The binder covers a largely helical surface of its target, a DinB family protein, where exposed aromatic and aliphatic side chains lie among a few charged ones. The binder itself is a 67-residue minibinder with three helices.

Target sequence: MDKPQKKAILEAFLGLYDFHTKLFHNVLVNVSDKDANNRLNTKANHMAWIAGSLLQQRYFLGETVGINLQQTSPQFFENFKGIQDNVTYPPLAEYIKDWDAISQVLKDAFANLSEEALNGPDPMKMPGGDYTFLDSIIFCVDRESYCIGQLGLLRRQLGYDAMKYD

Starting binder sequence: MSERFKKLLENLDKLLSMGGEEFFKKEESLRSSLQNLPPDASPEEIKKVAYEGVLSRFEEFLKEENR

All structures and binding outcomes here come from computation, and none has been measured.

## Round 1: I46F

Q: What does I46F do to target engagement?

A: Engagement is predicted to be weaker than in the starting design. In the binder's third helix, Ile46 rests against target Ala8 and Ile9. With phenylalanine there, the binder cannot be placed reliably, which suggests that the ring is too bulky for this spot. Ile46 stays.

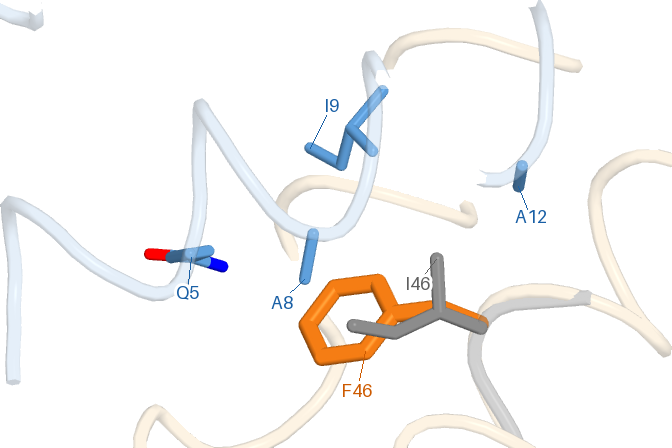
I46F is shown near target Ala8, Ile9 and Ala12, with the old side chain gray, the new one orange and target residues blue. Throughout, dashed lines are the polar contacts of just the one model drawn; the text counts only contacts that most of the models share.

## Round 2: L12F

Q: Is the L12F variant a weaker or stronger partner for the target?

A: Neither, according to the prediction. Leu12, in the binder's first helix, lies against target Leu153, Leu154 and Gln157, whereas Phe12 finds no lasting contact. The leucine's packing therefore seems dispensable, but the change gains nothing and is not kept.

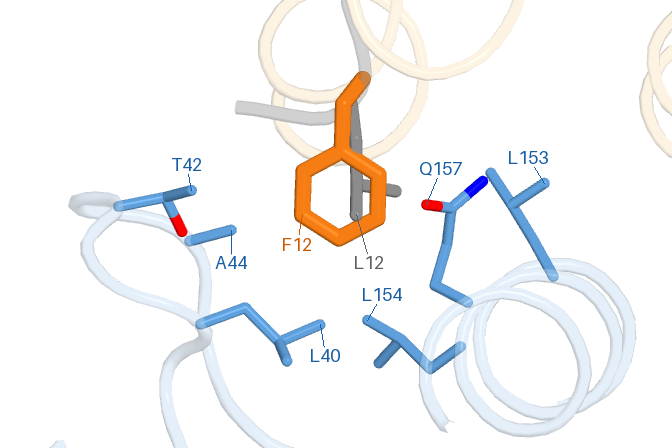
L12F is shown with target residues including Leu153, Leu154 and Gln157.

## Round 3: E65I

Q: Does E65I cost anything in binding?

A: No, predicted binding holds. Near the end of the binder's third helix, isoleucine keeps glutamate's contact with target Arg156 and adds Gly152. Elsewhere, hydrogen bonds to target Tyr131 and Ser145 disappear, perhaps offsetting the extra packing. Glu65 stays.

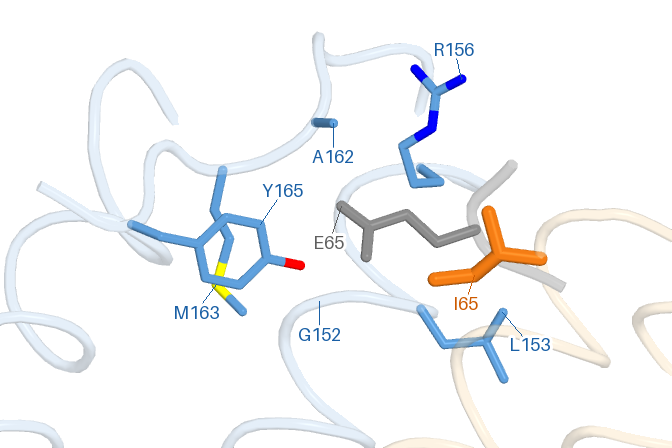
E65I is shown with target residues including Gly152, Leu153 and Arg156.

## Round 4: P39E

Q: If the binder carried P39E, would it bind more strongly?

A: No, binding is expected to stay about the same. Pro39, in a binder loop, only grazes target Asp2 and Lys3. Glutamate settles against Asp2, but bringing acidic side chains together probably offers little. The change is set aside.

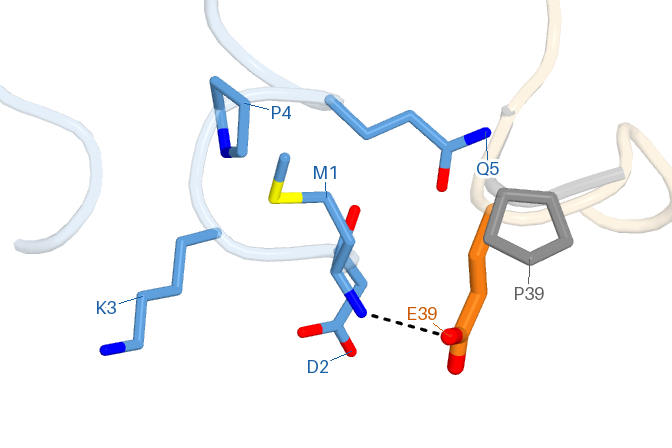
P39E is shown beside target residues Met1 through Gln5.

## Round 5: K47F

Q: True or false: K47F boosts affinity for the target.

A: False; predicted affinity falls. Lys47, in the binder's third helix, only brushes target Ala12, yet the phenylalanine variant has no dependable bound arrangement. So slight a contact does not explain the loss. Lys47 stays.

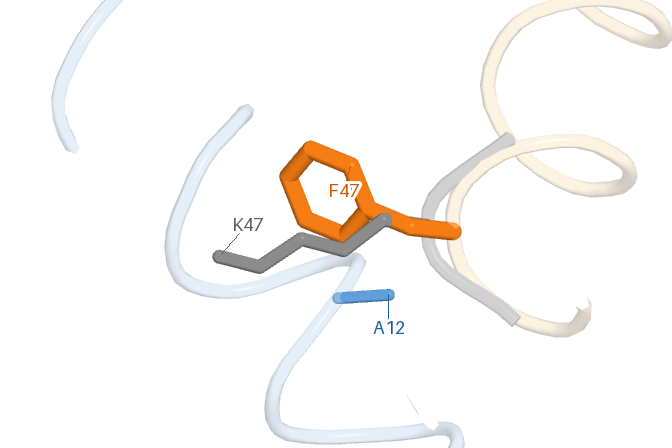
K47F is shown beside target Ala12.

## Round 6: F24Y/V54K/L55M

Q: What follows for target engagement from F24Y/V54K/L55M?

A: Modelled engagement is about the same, although the binder shifts. In its second helix, Tyr24 meets target Phe139 as phenylalanine does. In its third, Lys54 gives up valine's contact with target Phe13 but forms a salt bridge with Asp142, while Met55 loses leucine's hold on target Leu16 and Phe19. Gains and losses may cancel, and none of the changes is kept.

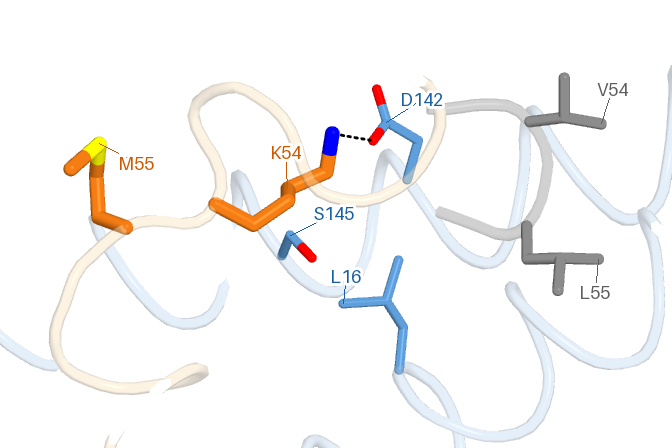
V54K/L55M is shown with target Leu16, Asp142 and Ser145, the old binder overlaid on the new pose.

## Round 7: F24M/P39T/Y51S

Q: Does F24M/P39T/Y51S make a weaker or stronger partner?

A: Apparently neither, as modelled. Binder Met24 preserves the hydrophobic contact with target Phe139, and Thr39 in the loop reaches target Met1 and Lys3. In the third helix, shrinking Tyr51 to serine nearly removes its contact with target Leu16. The combination is tolerated but not carried forward.

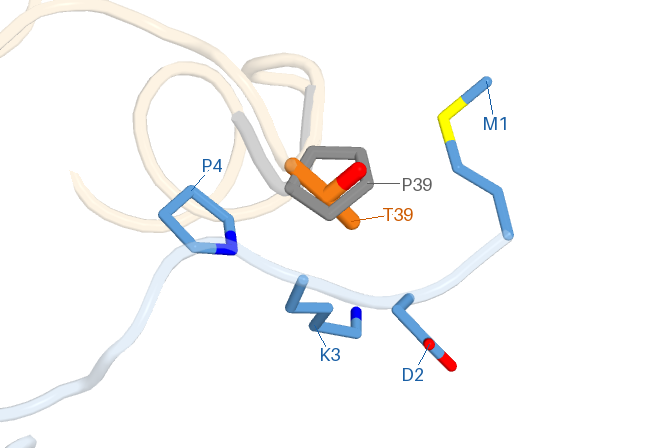
P39T is shown beside target Met1, Asp2, Lys3 and Pro4.

## Round 8: L30Y/L55F/F61H

Q: Is there a binding cost to L30Y/L55F/F61H?

A: Yes, predicted binding weakens, and no trustworthy placement emerges. Beforehand, binder Leu30 meets target Phe13, Leu55 meets target Leu16 and Phe19, and Phe61 covers target Tyr146, Gly149, Gln150 and Leu153. Rings may crowd the leucine sites, and the more polar histidine may fill its site poorly, but no single change can be blamed. All are dropped.

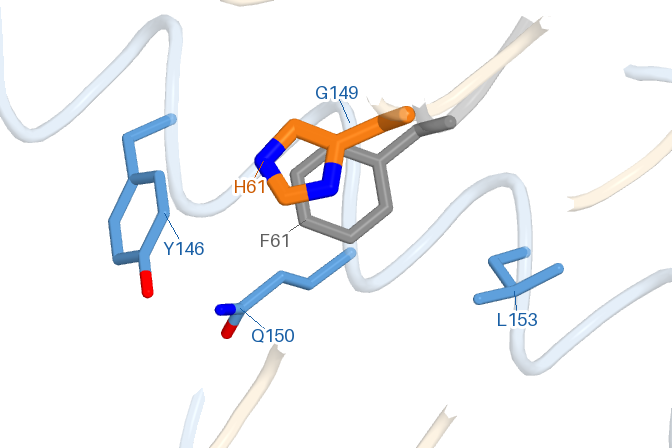
F61H is shown with target Tyr146, Gly149, Gln150 and Leu153.

## Round 9: L16F

Q: Would a binder carrying L16F hold the target more tightly?

A: No, computed binding stays about level. The binder's loop residue Leu16 touches target Ala44, Gln150 and Leu154, while phenylalanine moves to target Tyr146. The first helix also rearranges its contacts, so this looks like an even exchange. The leucine stays.

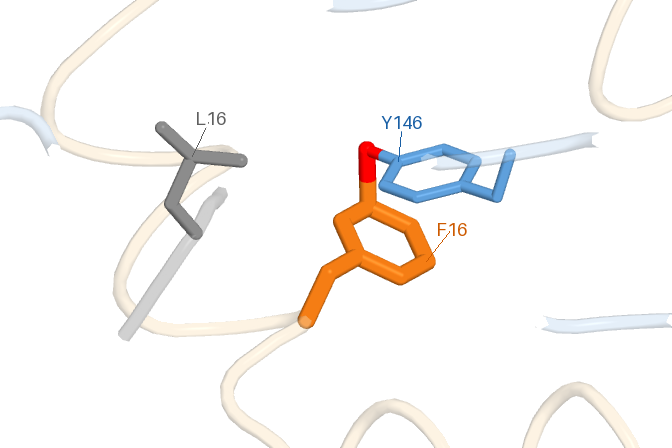
L16F is shown beside target Tyr146, the old binder overlaid on the new pose.

## Round 10: L15N/L16N/A50L

Q: True or false: L15N/L16N/A50L raises affinity.

A: False; expected affinity drops, and the binder's position becomes uncertain. Polar asparagines replace the binder's loop leucines near target Gln150, and a larger side chain replaces third-helix Ala50, which sits against target Phe13. Lost hydrophobic contact, crowding or both could be responsible. The starting design remains the best design so far.

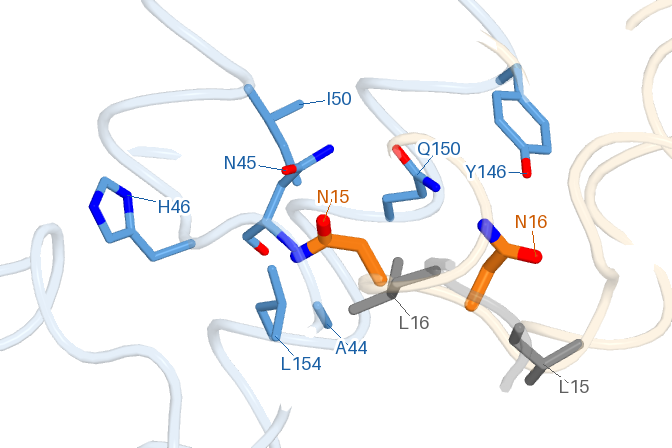
L15N/L16N is overlaid on the earlier design's pose, with target residues including Ala44, Tyr146, Gln150 and Leu154.

## Round 11: E27F

Q: How does E27F affect target engagement?

A: Predicted engagement is far stronger. Glu27, in the binder's second helix, contacts only target Phe139. Phenylalanine keeps that partner and adds Met126, Asp135 and Ile138. A nonpolar ring plausibly suits this hydrophobic patch, bordered by acidic residues, much better than a negative charge does. Nearby, binder Arg31 trades its hydrogen bond to target Tyr131 for a salt bridge with Asp135, and binder Glu28 comes against Tyr131. This becomes the best design so far.

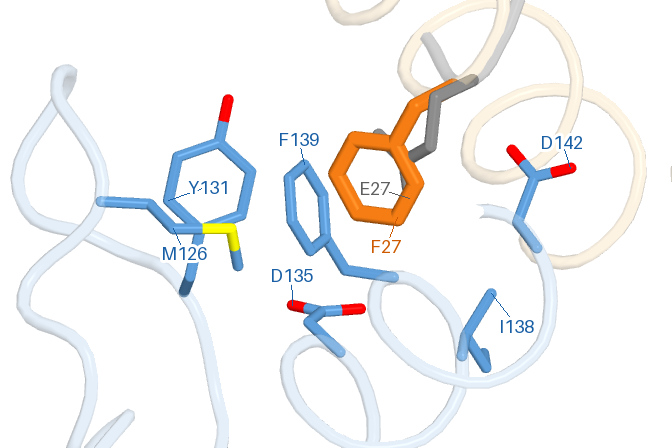
E27F is shown with target Met126, Tyr131, Asp135, Ile138, Phe139 and Asp142.

## Round 12: M18P/Q35N/F58M

Q: With M18P/Q35N/F58M added, is the binder a weaker or stronger partner?

A: Stronger, the prediction indicates. In the binder's loop, Pro18 replaces methionine's packing against target Tyr146 with a backbone hydrogen bond. Second-helix Asn35 skims target Lys3, where glutamine has no regular partner. Third-helix Met58 keeps phenylalanine's contacts with target Leu23, Ile148 and Gly149, loses Met163 and Tyr165, and gains packing and a backbone hydrogen bond with Ser145.

The binder's first helix also picks up contacts with target Asn45, Lys125 and Phe139. The credit cannot be divided among the changes, and all three join E27F in the best design so far.

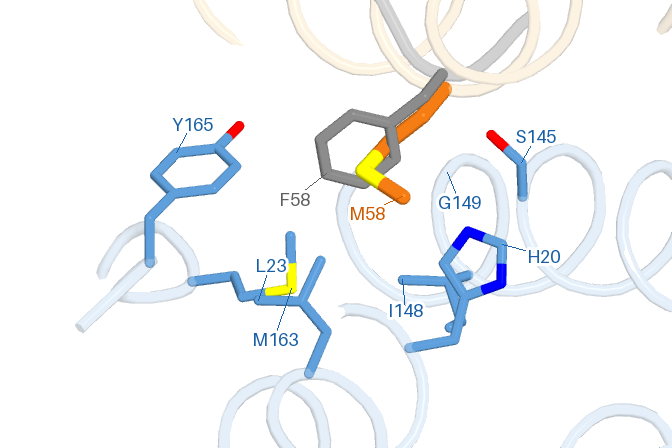
F58M is shown with target residues including Leu23, Ser145, Ile148 and Gly149.

## Round 13: Y51W/L55G/E65R

Q: Does Y51W/L55G/E65R give up any binding?

A: Yes, modelled binding declines. All three changes lie in the binder's third helix. Trp51 extends beyond target Leu16 to Gly15 and Phe19 and hydrogen-bonds to the Ala12 backbone. However, Gly55 loses leucine's packing against target Leu16 and Phe19, and Arg65 loses glutamate's salt bridge with target Arg156. These losses, along with glycine's tendency to loosen helices, may outweigh the gain. The set is dropped.

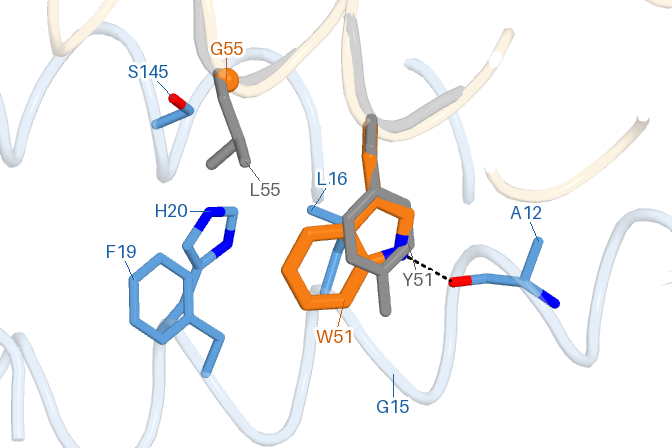
Y51W/L55G is shown with target residues including Ala12, Gly15, Leu16 and Phe19.

## Round 14: P39L

Q: If the binder carried P39L, would binding strengthen?

A: No, it is predicted to stay much the same. Binder Pro39 now rests on target Asp2 and Lys3, while leucine makes only glancing contact with Gln5. As with glutamate and threonine, the outcome suggests a permissive loop position. Pro39 stays.

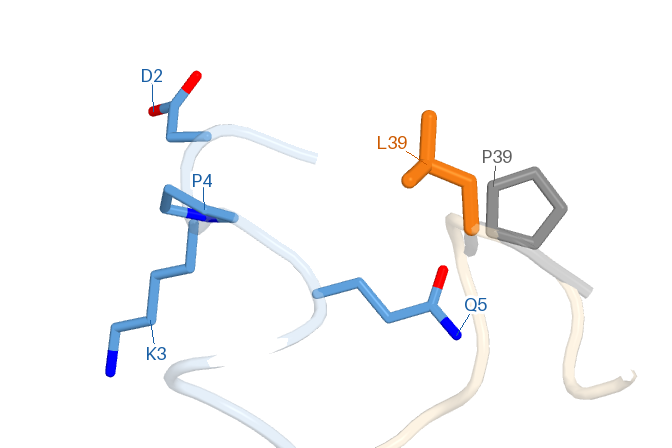
P39L is shown beside target Asp2, Lys3, Pro4 and Gln5.

## Round 15: R4E

Q: True or false: R4E improves affinity.

A: False; computed affinity stays level. Arg4, in the binder's first helix, hydrogen-bonds to target Asn79 and leans on Phe80. Glutamate loses both and only just reaches target Pro127, so these loop contacts seem to contribute little. The change is not kept.

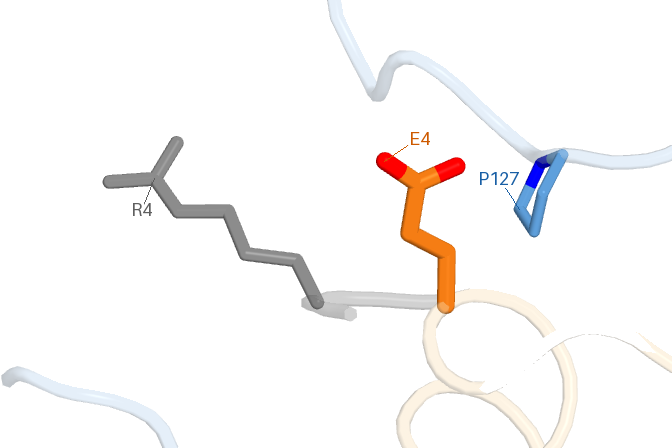
R4E is shown beside target Pro127, the old binder overlaid on the new pose.

## Round 16: R4E/L16F/P39E

Q: What is the consequence of R4E/L16F/P39E for engagement?

A: Essentially none is predicted. Binder Glu4 leaves target Asn79 and Phe80 for Pro127 and the Gly128 backbone. Binder Phe16 exchanges target Leu154 for Phe139, Arg143 and Tyr146, with a backbone hydrogen bond to Gln150. Binder Glu39 sits close to the like charge of target Asp2. Each change is about neutral alone, as is the combination, which is not kept.

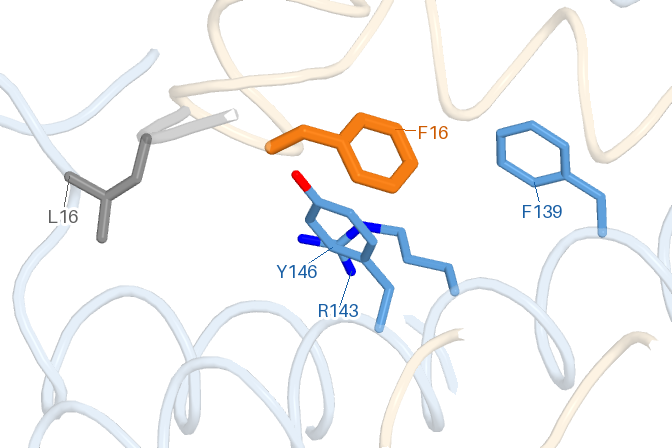
L16F is shown with target Phe139, Arg143 and Tyr146, the old binder overlaid on the new pose.

## The best design and what the target favors

The best design overall carries M18P/E27F/Q35N/F58M and is predicted to bind far better than the start, with a confidently modelled interface.

Final binder sequence: MSERFKKLLENLDKLLSPGGEEFFKKFESLRSSLNNLPPDASPEEIKKVAYEGVLSRMEEFLKEENR

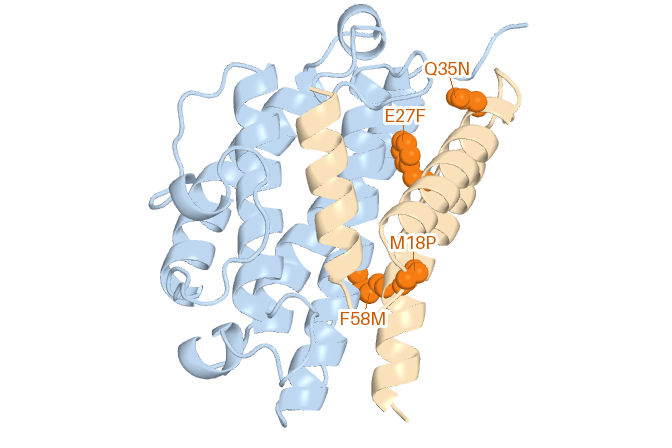
The whole complex is shown with the target pale blue, the binder pale orange and the M18P/E27F/Q35N/F58M side chains as orange spheres.

Most clearly, the predictions favor a hydrophobic ring over an acid at binder position 27, facing target Met126, Ile138 and Phe139. Binder Phe23 and Phe24 also cover Phe139, and position 24 accepts tyrosine or methionine in the combinations tried. Pro18, Asn35 and Met58 are favored as a group.

The binder's third helix supplies a long, mostly nonpolar face, running from Ile46 through Ala50, Val54, Leu55 and Met58 to Phe61. Complementary charges border this core: binder Arg31, Arg57 and Glu65 pair with target Asp135, Asp142 and Arg156, respectively, although their individual worth is not established. Binder positions 4, 12 and 39 appear more forgiving.

The predictions argue against phenylalanine at binder position 46 or 47. Less certainly, because the changes come in groups, they discourage extra bulk at 30 and 50, phenylalanine or glycine at 55, asparagines at 15 and 16, histidine at 61 and arginine at 65. Overall, they favor keeping the closely fitted hydrophobic face and adding a ring where the target offers a nonpolar patch to receive it.